# Designing a minibinder for an RNase H domain

A phenylalanine follows a leucine on a loop of the target, an RNase H type-1 domain-containing protein from Chloroflexota. That loop and its surroundings form the site for an 87-residue helical minibinder.

Target sequence: MHLIIYADGASRGNPGPAAIGAVIKDEQQKELVKISQYIGERTNNQAEYQAVIAALKEAARLKAATVTLHLDSELVAKQLAGSYKVRNLFLFPLYKEAAELCKKFVNLSIVHVGHEGNTEAHALAGAALKKFAGPKG

Starting binder: DEEEEEWLEEFFYDEEGFEALAYIVAYLEPSSKEMRKIKREAQKIQDKMDELENKEDKGNSDEYIRLRKELIKALKKLIKLVEKELQ

In silico complex, binder last:
Amino acid sequence: MHLIIYADGASRGNPGPAAIGAVIKDEQQKELVKISQYIGERTNNQAEYQAVIAALKEAARLKAATVTLHLDSELVAKQLAGSYKVRNLFLFPLYKEAAELCKKFVNLSIVHVGHEGNTEAHALAGAALKKFAGPKG
Amino acid sequence: DEEEEEWLEEFFYDEEGFEALAYIVAYLEPSSKEMRKIKREAQKIQDKMDELENKEDKGNSDEYIRLRKELIKALKKLIKLVEKELQ
């Protein structure tokens, strides 16, 4: 089974109140899982990693053999792909967890998309932020 | 003190020391407003260092070196606060 993931993390401030959003679809574009969750105070990069981790855990629970992972964070995408170094103490444990989850699949492709390519995941993260943290005045 | 700052710098460059320090500070849940403020400062410094090194190729710049020194000072304060709570 091949699953298609869109994941996004958001925060108000860096760090600040943060949330994650993700959508997992099959090859027929049927939405199997939606994630919309407040995760407390995090940096933007921490939230991006946590969105990936949450989505990959769900894909593993669904017993996916192969995964295509879409995210709009260049740093996270390139760190997971091995192109960027992880010398950030606050990201390293998240990086390690995400990297171990990636190994659970026969193949995993990481696709760095622009913001417009990740709108549903972004909206899910934003909805969780509004529900918990509310508008900032 | 200066001995603690030298010890922290060693951990930052040592693979096993870095990993141990990362799991301590990343998963630290601040118990006070002061601890939370210092953790936030350290997170901001680390994010800027990531941008300089990975996106701008400035990991050897004076700005990166200055930020690393600031990070070590912030980590020292954080560790001292944790030690006080354990007493």
């Amino acid at each position: 089974m091949h699953l298609i993931i869109y994941a996004d993390g958001a925060s108000r401030g860096n760090p600040g109140p943060a949330a994650i959003g993700a959508v997992i679809k099959d090859e027929q574009q049927k939405e199997l899982v939606k994630i919309s969750q407040y995760i407390g105070e995090r940096t933007n990069n921490q939230a991006e990693y946590q969105a990936v981790i949450a989505a990959l855990k769900e894909a593993a629970r669904l017993k996916a053999a192969t995964v295509t992972l879409h995210l709009d964070s260049e740093l996270v995408a390139k760190q997971l792909a091995g192109s960027y170094k992880v010398r950030n103490l606050f990201l390293f444990p998240l990086y390690k967890e995400a990297a171990e989850l990636c190994k659970k699949f026969v193949n995993l492709s990481i696709v760095h998309v622009g913001h417009e390519g990740n709108t549903e995941a972004h909206a899910l993260a934003g909805a969780a932020l509004k529900k918990f943290a509310g508008p900032k005045g | 003190d200066e001995e603690e700052e030298e010890w922290l710098e060693e951990f930052f460059y040592d693979e096993e020391g870095f990993e141990a320090l990362a799991y301590i500070v990343a998963y630290l849940e601040p118990s006070s407003k002061e601890m939370r403020k210092i953790k936030r400062e350290a997170q901001k410094i680390q994010d800027k260092m990531d941008e300089l090194e990975n996106k701008e190729d400035k990991g050897n710049s004076d700005e990166y070196i200055r930020l690393r020194k600031e990070l070590i000072k912030a980590l020292k304060k954080l560790i001292k606060l944790v030690e006080k709570e354990l007493q």

All structures here, and all verdicts on whether binding rises, falls or holds, are computed rather than measured. Each trial mutates the parent, the best design up to that point.

## Trial 1

Would A26→Y/N54→L tighten or loosen the grip on the target? Tighten it, by prediction, and this design becomes the parent.

On binder helix 2, alanine reaches only the target's P93, whereas tyrosine also covers F90 and L94. On helix 3, leucine gives up asparagine's hydrogen bond to the target's K85 backbone but adds E74 and K78 to its contacts with L75 and Y84. Both mutations plausibly bury more nonpolar surface, though their shares cannot be separated.

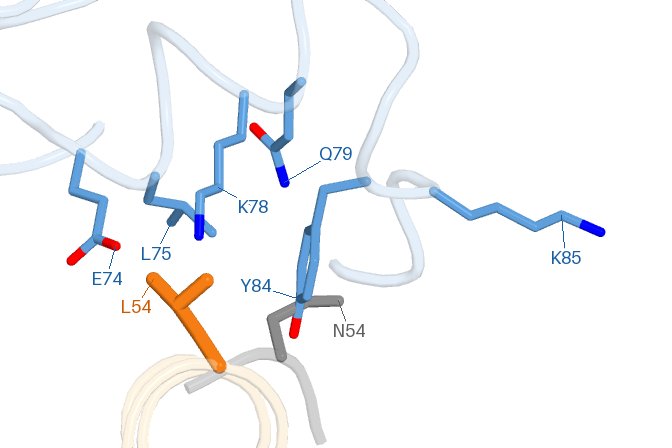
N54→L near target E74, L75, K78 and Y84, with the old side chain gray, the new one orange and target residues blue. Throughout, dashed lines are the polar contacts of just the one model drawn; a bond that most other predictions lack is treated as absent in the text.

## Trial 2

Does A22→S/Y23→K improve binding? No, the prediction is roughly neutral, and the parent stays.

Serine is small enough to keep alanine's place against target L89, F92 and P93. Next door on helix 2, lysine loses tyrosine's contact with target F92 and only grazes P93, suggesting that this ring is dispensable.

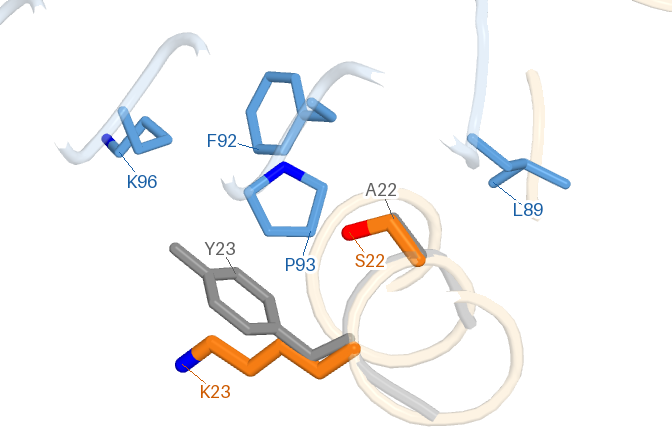
A22→S/Y23→K beside target L89, F92 and P93.

## Trial 3

Does V25→S/Q43→F weaken the binder's hold? Yes, the predicted hold is reduced.

Serine on helix 2 keeps valine's contact with target F90 but loses L89. Phenylalanine on helix 3 reaches target P15 yet cannot make glutamine's hydrogen bond to target Q46. Either lost interaction could outweigh the added packing.

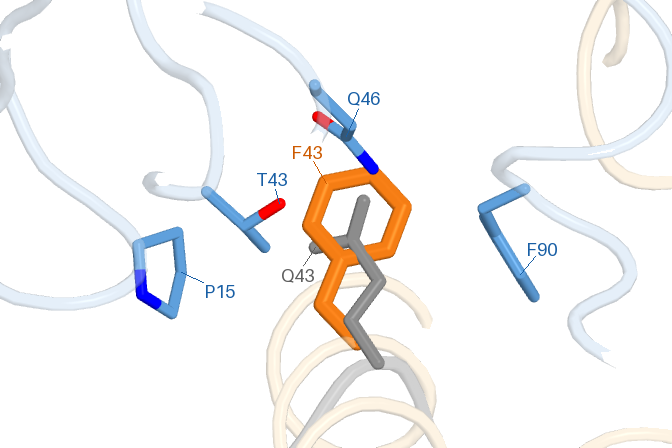
Q43→F among target P15, T43, Q46 and F90.

## Trial 4

How does A22→M/Y23→F affect binding? Predicted binding is impaired.

Methionine touches the same target residues as alanine, L89, F92 and P93, while phenylalanine loses tyrosine's steady contact with the target. Binder E19 also leaves target F92, and binder Y26 leaves L94. Since serine was tolerated at 22, methionine's bulk may be pushing helix 2 out of place.

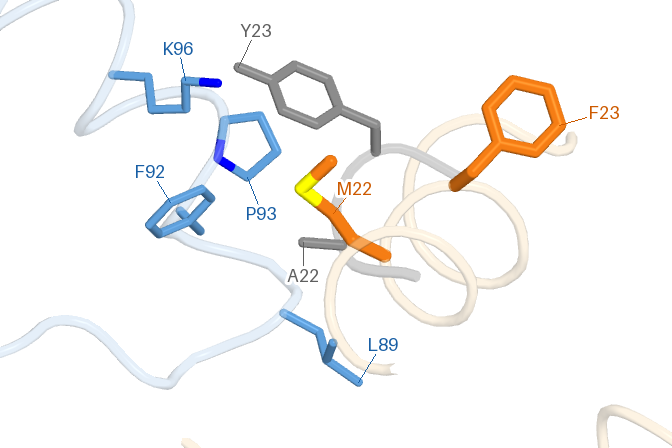
A22→M/Y23→F near target L89, F92 and P93.

## Trial 5

Would F18→T/E53→V tighten or loosen the grip? Loosen it, according to the model.

F18 on binder helix 2 lies across target R87, L89 and F92, while the much shorter threonine just brushes V86 and L89. On helix 3, valine still touches target Y84 but lacks glutamate's hydrogen bond to it. Both changes remove something potentially useful.

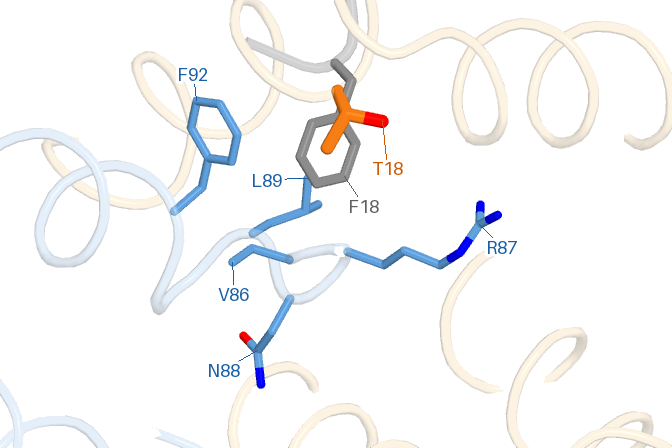
F18→T facing target V86, R87, L89 and F92.

## Trial 6

Does F18→Y/Y26→M improve binding? No, it is predicted to make binding worse.

Tyrosine at 18 keeps the ring's packing and adds hydrogen bonds to the target backbone at R87, N88 and L89. Methionine at 26 still meets target F90, P93 and L94, although binder Y23 slips off F92. These contacts offer no clear explanation, and extra hydrogen bonds evidently need not mean a better design.

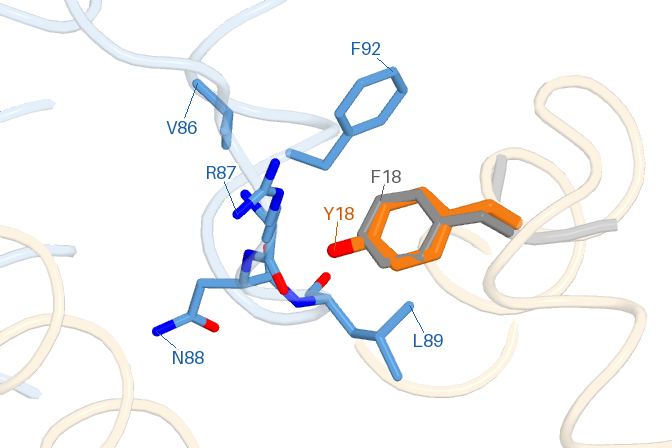
F18→Y alongside target R87, N88, L89 and F92.

## Trial 7

Does E19→K/K44→R reduce the hold on the target? No, the computed hold is about the same, so the parent stays.

Lysine on helix 2 rests against target F92 as glutamate did, so this contact probably depends little on charge. On helix 3, arginine trades lysine's packing on target P15 for a glancing touch of N14, at no apparent net cost.

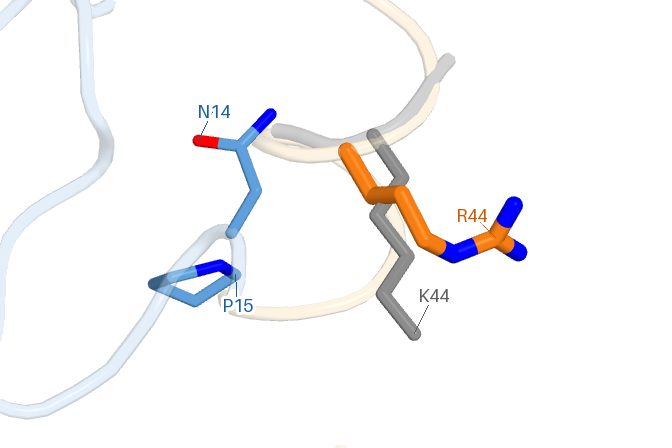
K44→R near target N14 and P15.

## Trial 8

What does F12→I/E53→Y do to binding? It leaves predicted binding essentially unchanged, and neither mutation is kept.

Isoleucine on helix 1 loses phenylalanine's contact with target L89. Tyrosine at 53 gives up glutamate's hydrogen bond to target Y84, but packs against Y84 and R87 and hydrogen-bonds to the latter. A gain may offset a loss, or both may be minor.

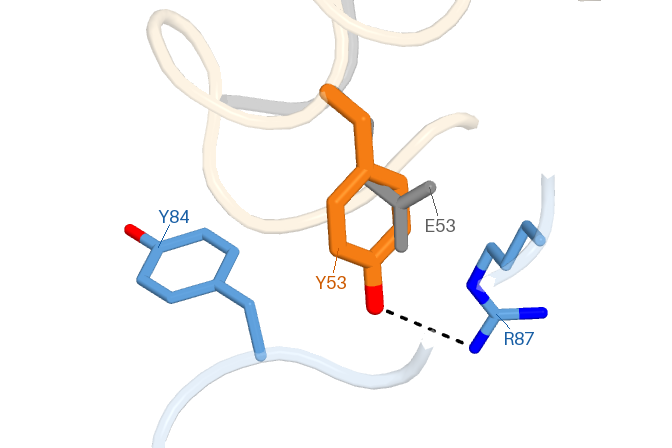
E53→Y beside target Y84 and R87.

## Trial 9

Would A42→I/L54→A tighten or loosen the grip? The prediction is a looser grip.

Alanine at 54 retains target Y84 but cannot span E74, L75 and K78 as leucine does. Isoleucine at 42, also on helix 3, touches only target F90, like the alanine it replaces, and binder Q46 loses that ring. Lost coverage, crowding or both could be responsible.

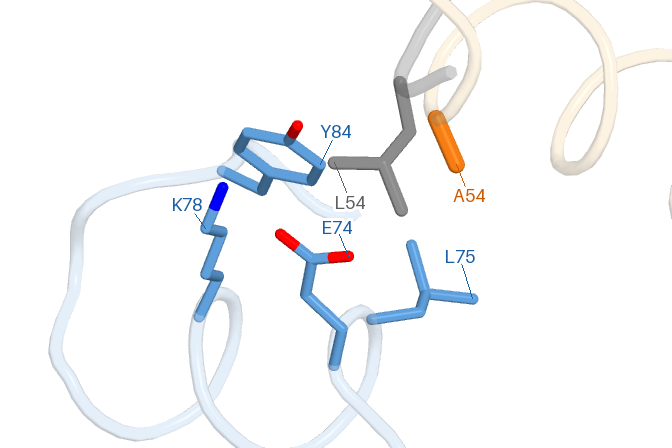
L54→A facing target E74, L75, K78 and Y84.

## Trial 10

Does Y23→E/Q46→V improve binding? No, modelled binding gets worse.

Q46 on binder helix 3 hydrogen-bonds to the target backbone at R87 and L89. Valine preserves packing on target N88 and F90 but has no amide to make those bonds. Glutamate at 23 loses target F92 and scarcely meets P93, much like the tolerated lysine, which points toward valine as the likelier problem.

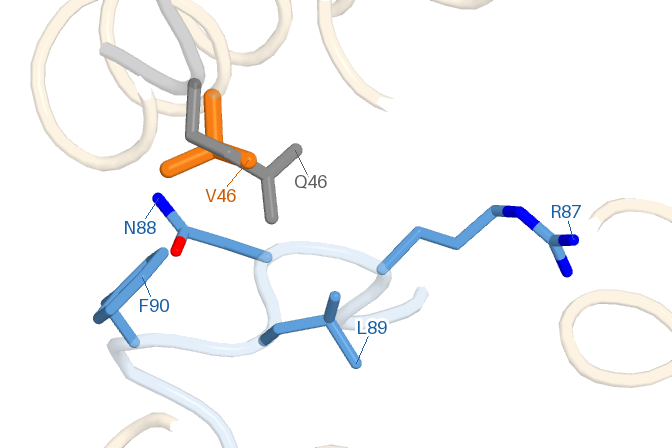
Q46→V against target R87, N88, L89 and F90.

## Trial 11

Does A42→M/D50→L weaken the hold? Yes, the predicted hold is greatly reduced.

Leucine on helix 3 keeps aspartate's contact with target L75 but loses its hydrogen bond to N88. Methionine at 42 still meets target F90, while binder K39 and Q46 lose that ring and binder L21 loses L89. Crowding at the loop may compound the missing polar bond.

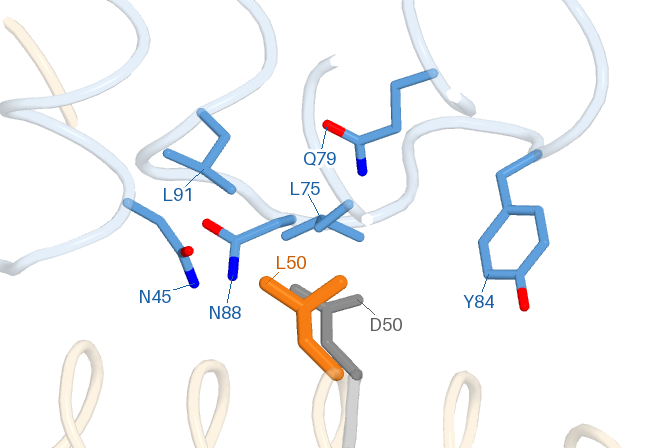
D50→L near target L75, Y84 and N88.

## Trial 12

How does F12→Y/R40→A affect binding? Predicted binding improves, and this design becomes the parent.

Tyrosine keeps phenylalanine's packing on target L89 and adds hydrogen bonding with R87, including its backbone. On helix 3, alanine still touches target P15 but gives up arginine's salt bridge to E41. Better anchoring of helix 1 is a plausible reason, though shortening the arginine may also help.

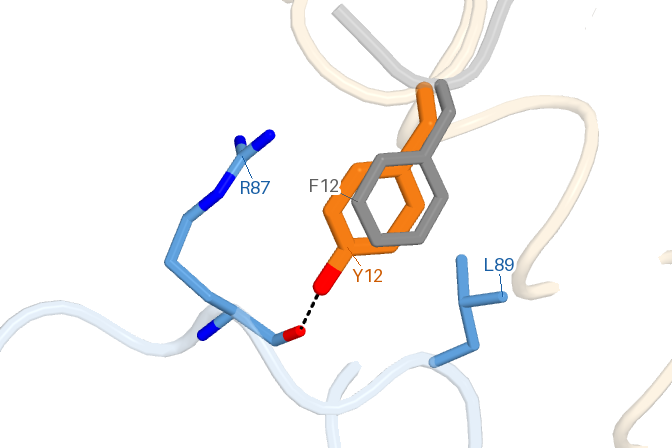
F12→Y beside target R87 and L89.

## Trial 13

Would Q46→Y/K55→R tighten or loosen the grip? Loosen it sharply, the model predicts.

Tyrosine packs against target N88, L89 and F90 but loses glutamine's backbone hydrogen bonds, as valine did. Binder D47 also loses its bond to target N88. On helix 3, arginine turns lysine's faint contact with target E74 into a salt bridge, apparently too little to compensate.

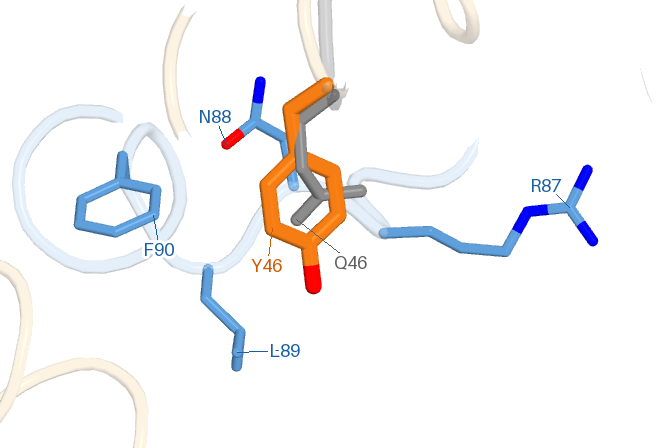
Q46→Y against target R87, N88, L89 and F90.

## Trial 14

Does Y12→R/E53→R improve binding? No, the computed result is worse.

Arginine at 12 makes no lasting contact, forfeiting tyrosine's hold on target R87 and L89. Arginine at 53 exchanges a hydrogen bond to target Y84 for one to the K85 backbone, but brings positive charge close to R87. Repulsion may add to the loss of anchoring.

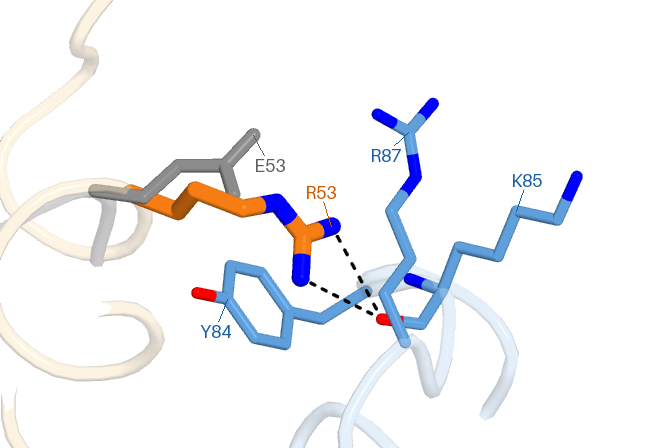
E53→R near target Y84, K85 and R87.

## Trial 15

Does Y13→L/D47→T reduce the hold? Yes, a weaker hold is predicted.

D47 on binder helix 3 hydrogen-bonds to target N14, N45 and N88, its carboxylate suiting their amides. Threonine keeps none of these bonds. Y13 on helix 1 only skims target R87, but with leucine there, neighbouring Y12 loses its contact with target L89. Either mutation could contribute.

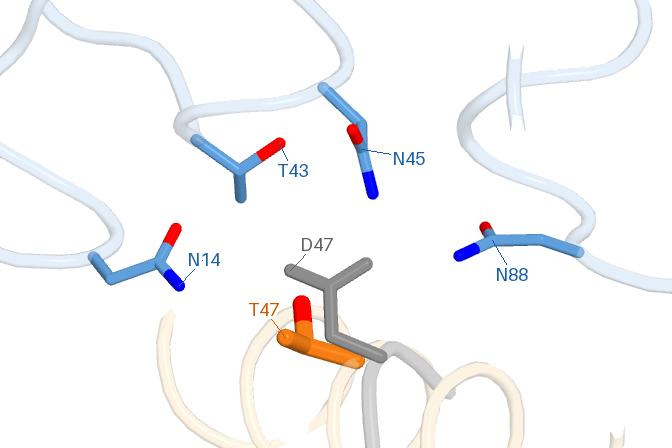
D47→T among target N14, T43, N45 and N88.

## Trial 16

What is the effect of Y12→F/A42→G? Binding is impaired in the model.

Phenylalanine keeps target L89 but loses tyrosine's hydrogen bonding with R87. Glycine removes the methyl group that rests on target F90 and may also destabilise helix 3. With larger residues also appearing in poorer designs, alanine looks well sized for position 42.

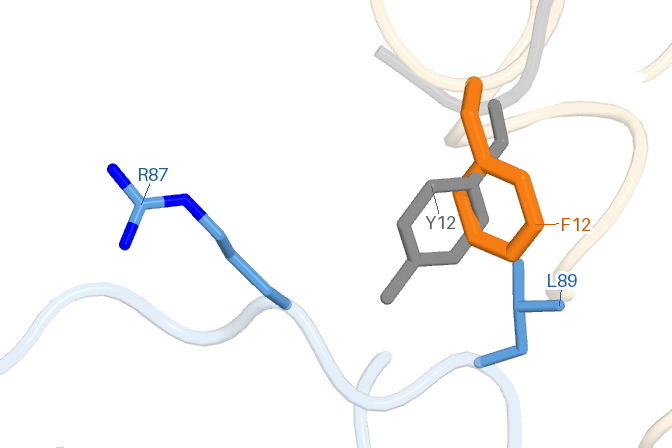
Y12→F beside target R87 and L89.

## Trial 17

Would E19→L/Q43→I tighten or loosen the grip? It is expected to loosen it.

Leucine meets target F92 just as glutamate and lysine do. Isoleucine keeps target F90 but loses glutamine's contact with T43 and its hydrogen bond to target Q46. That makes position 43 the likelier cause, although it is not isolated.

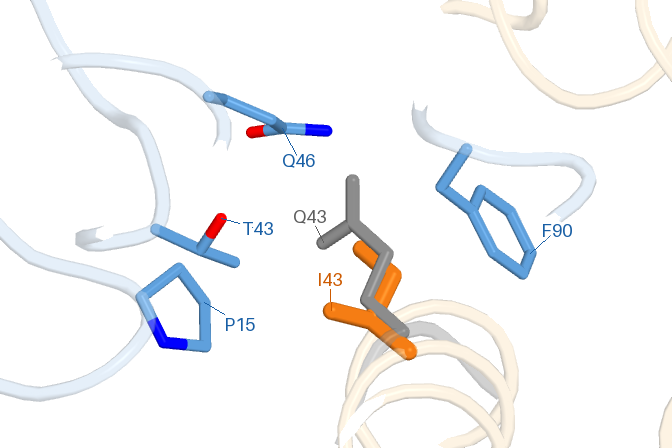
Q43→I near target T43, Q46 and F90.

## Trial 18

Does K39→F/Q43→D improve binding? No, predicted binding is far worse.

Both new helix 3 residues keep their predecessors' contacts: phenylalanine with target F90, and aspartate with target T43, F90 and Q46, hydrogen bond included. However, binder V25 loses target L89 and binder Y26 loses F90. A bulky ring or a charge beside this nonpolar patch may disturb the fit, but the contacts do not settle which.

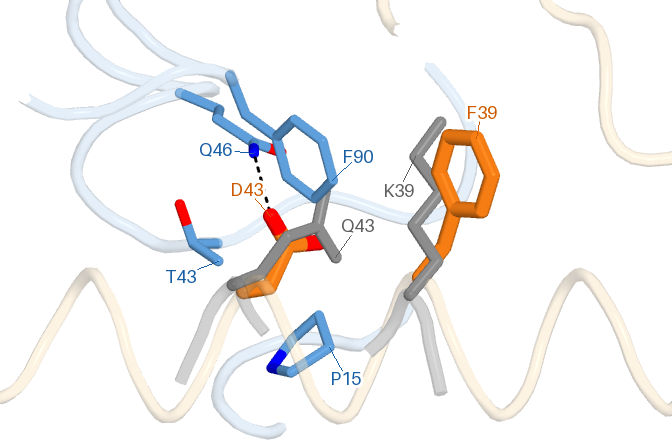
K39→F/Q43→D around target T43, Q46 and F90.

## Trial 19

Does Y12→F/K44→Y weaken the hold? Yes, the modelled hold is reduced.

Phenylalanine again loses the hydrogen bonding with target R87 and here hardly reaches L89. Tyrosine at 44 keeps lysine's contact with target N14 but loses P15. Arginine lost P15 without evident harm, so the missing hydroxyl at 12 is the stronger suspect.

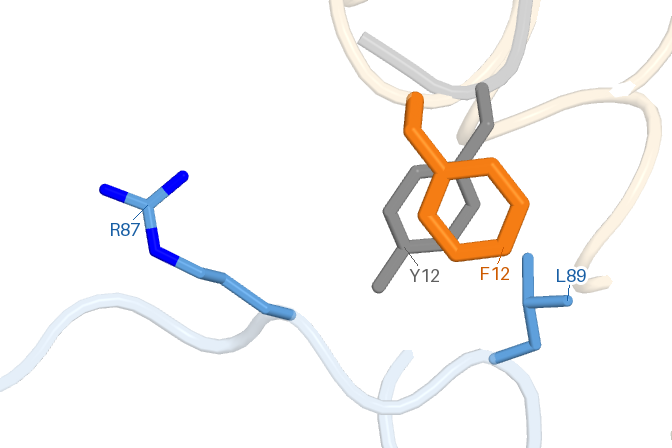
Y12→F near target R87 and L89.

## What this target wants

The best design comes from trial 12 and carries F12→Y/A26→Y/R40→A/N54→L. It is predicted to bind far better than the start, with a confidently modelled interface.

Final binder: DEEEEEWLEEFYYDEEGFEALAYIVYYLEPSSKEMRKIKAEAQKIQDKMDELELKEDKGNSDEYIRLRKELIKALKKLIKLVEKELQ

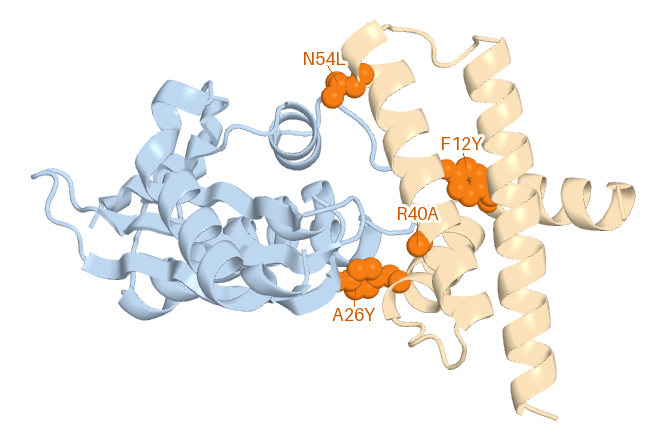
The final complex, with the target pale blue, the binder pale orange and side chains that differ from the start as orange spheres.

Because mutations came in pairs, preferences at single positions are inferences. The predictions favor nonpolar packing around target L89, F90, F92 and P93, supplied by binder F18, V25 and Y26, with small residues at 22 and 42. They also favor leucine at binder position 54, spanning the target surface from L75 to Y84.

Polar side chains carry the rest. The predictions favor binder Y12 and Q46 against the backbone of the target loop, binder D47 and D50 at target N88, and binder Q43 at target Q46. Positions 19, 23, 44 and 53 tolerate some substitutions, and the salt bridge from 40 appears dispensable.

The changes to avoid, by these predictions, are extra bulk at binder positions 22 and 42, shrinking 18, 25 or 54, positive charge near target R87, and above all replacing the hydrogen-bonding side chains at 46 and 50 with hydrophobic ones. The K39→F/Q43→D pair is also strongly disfavored.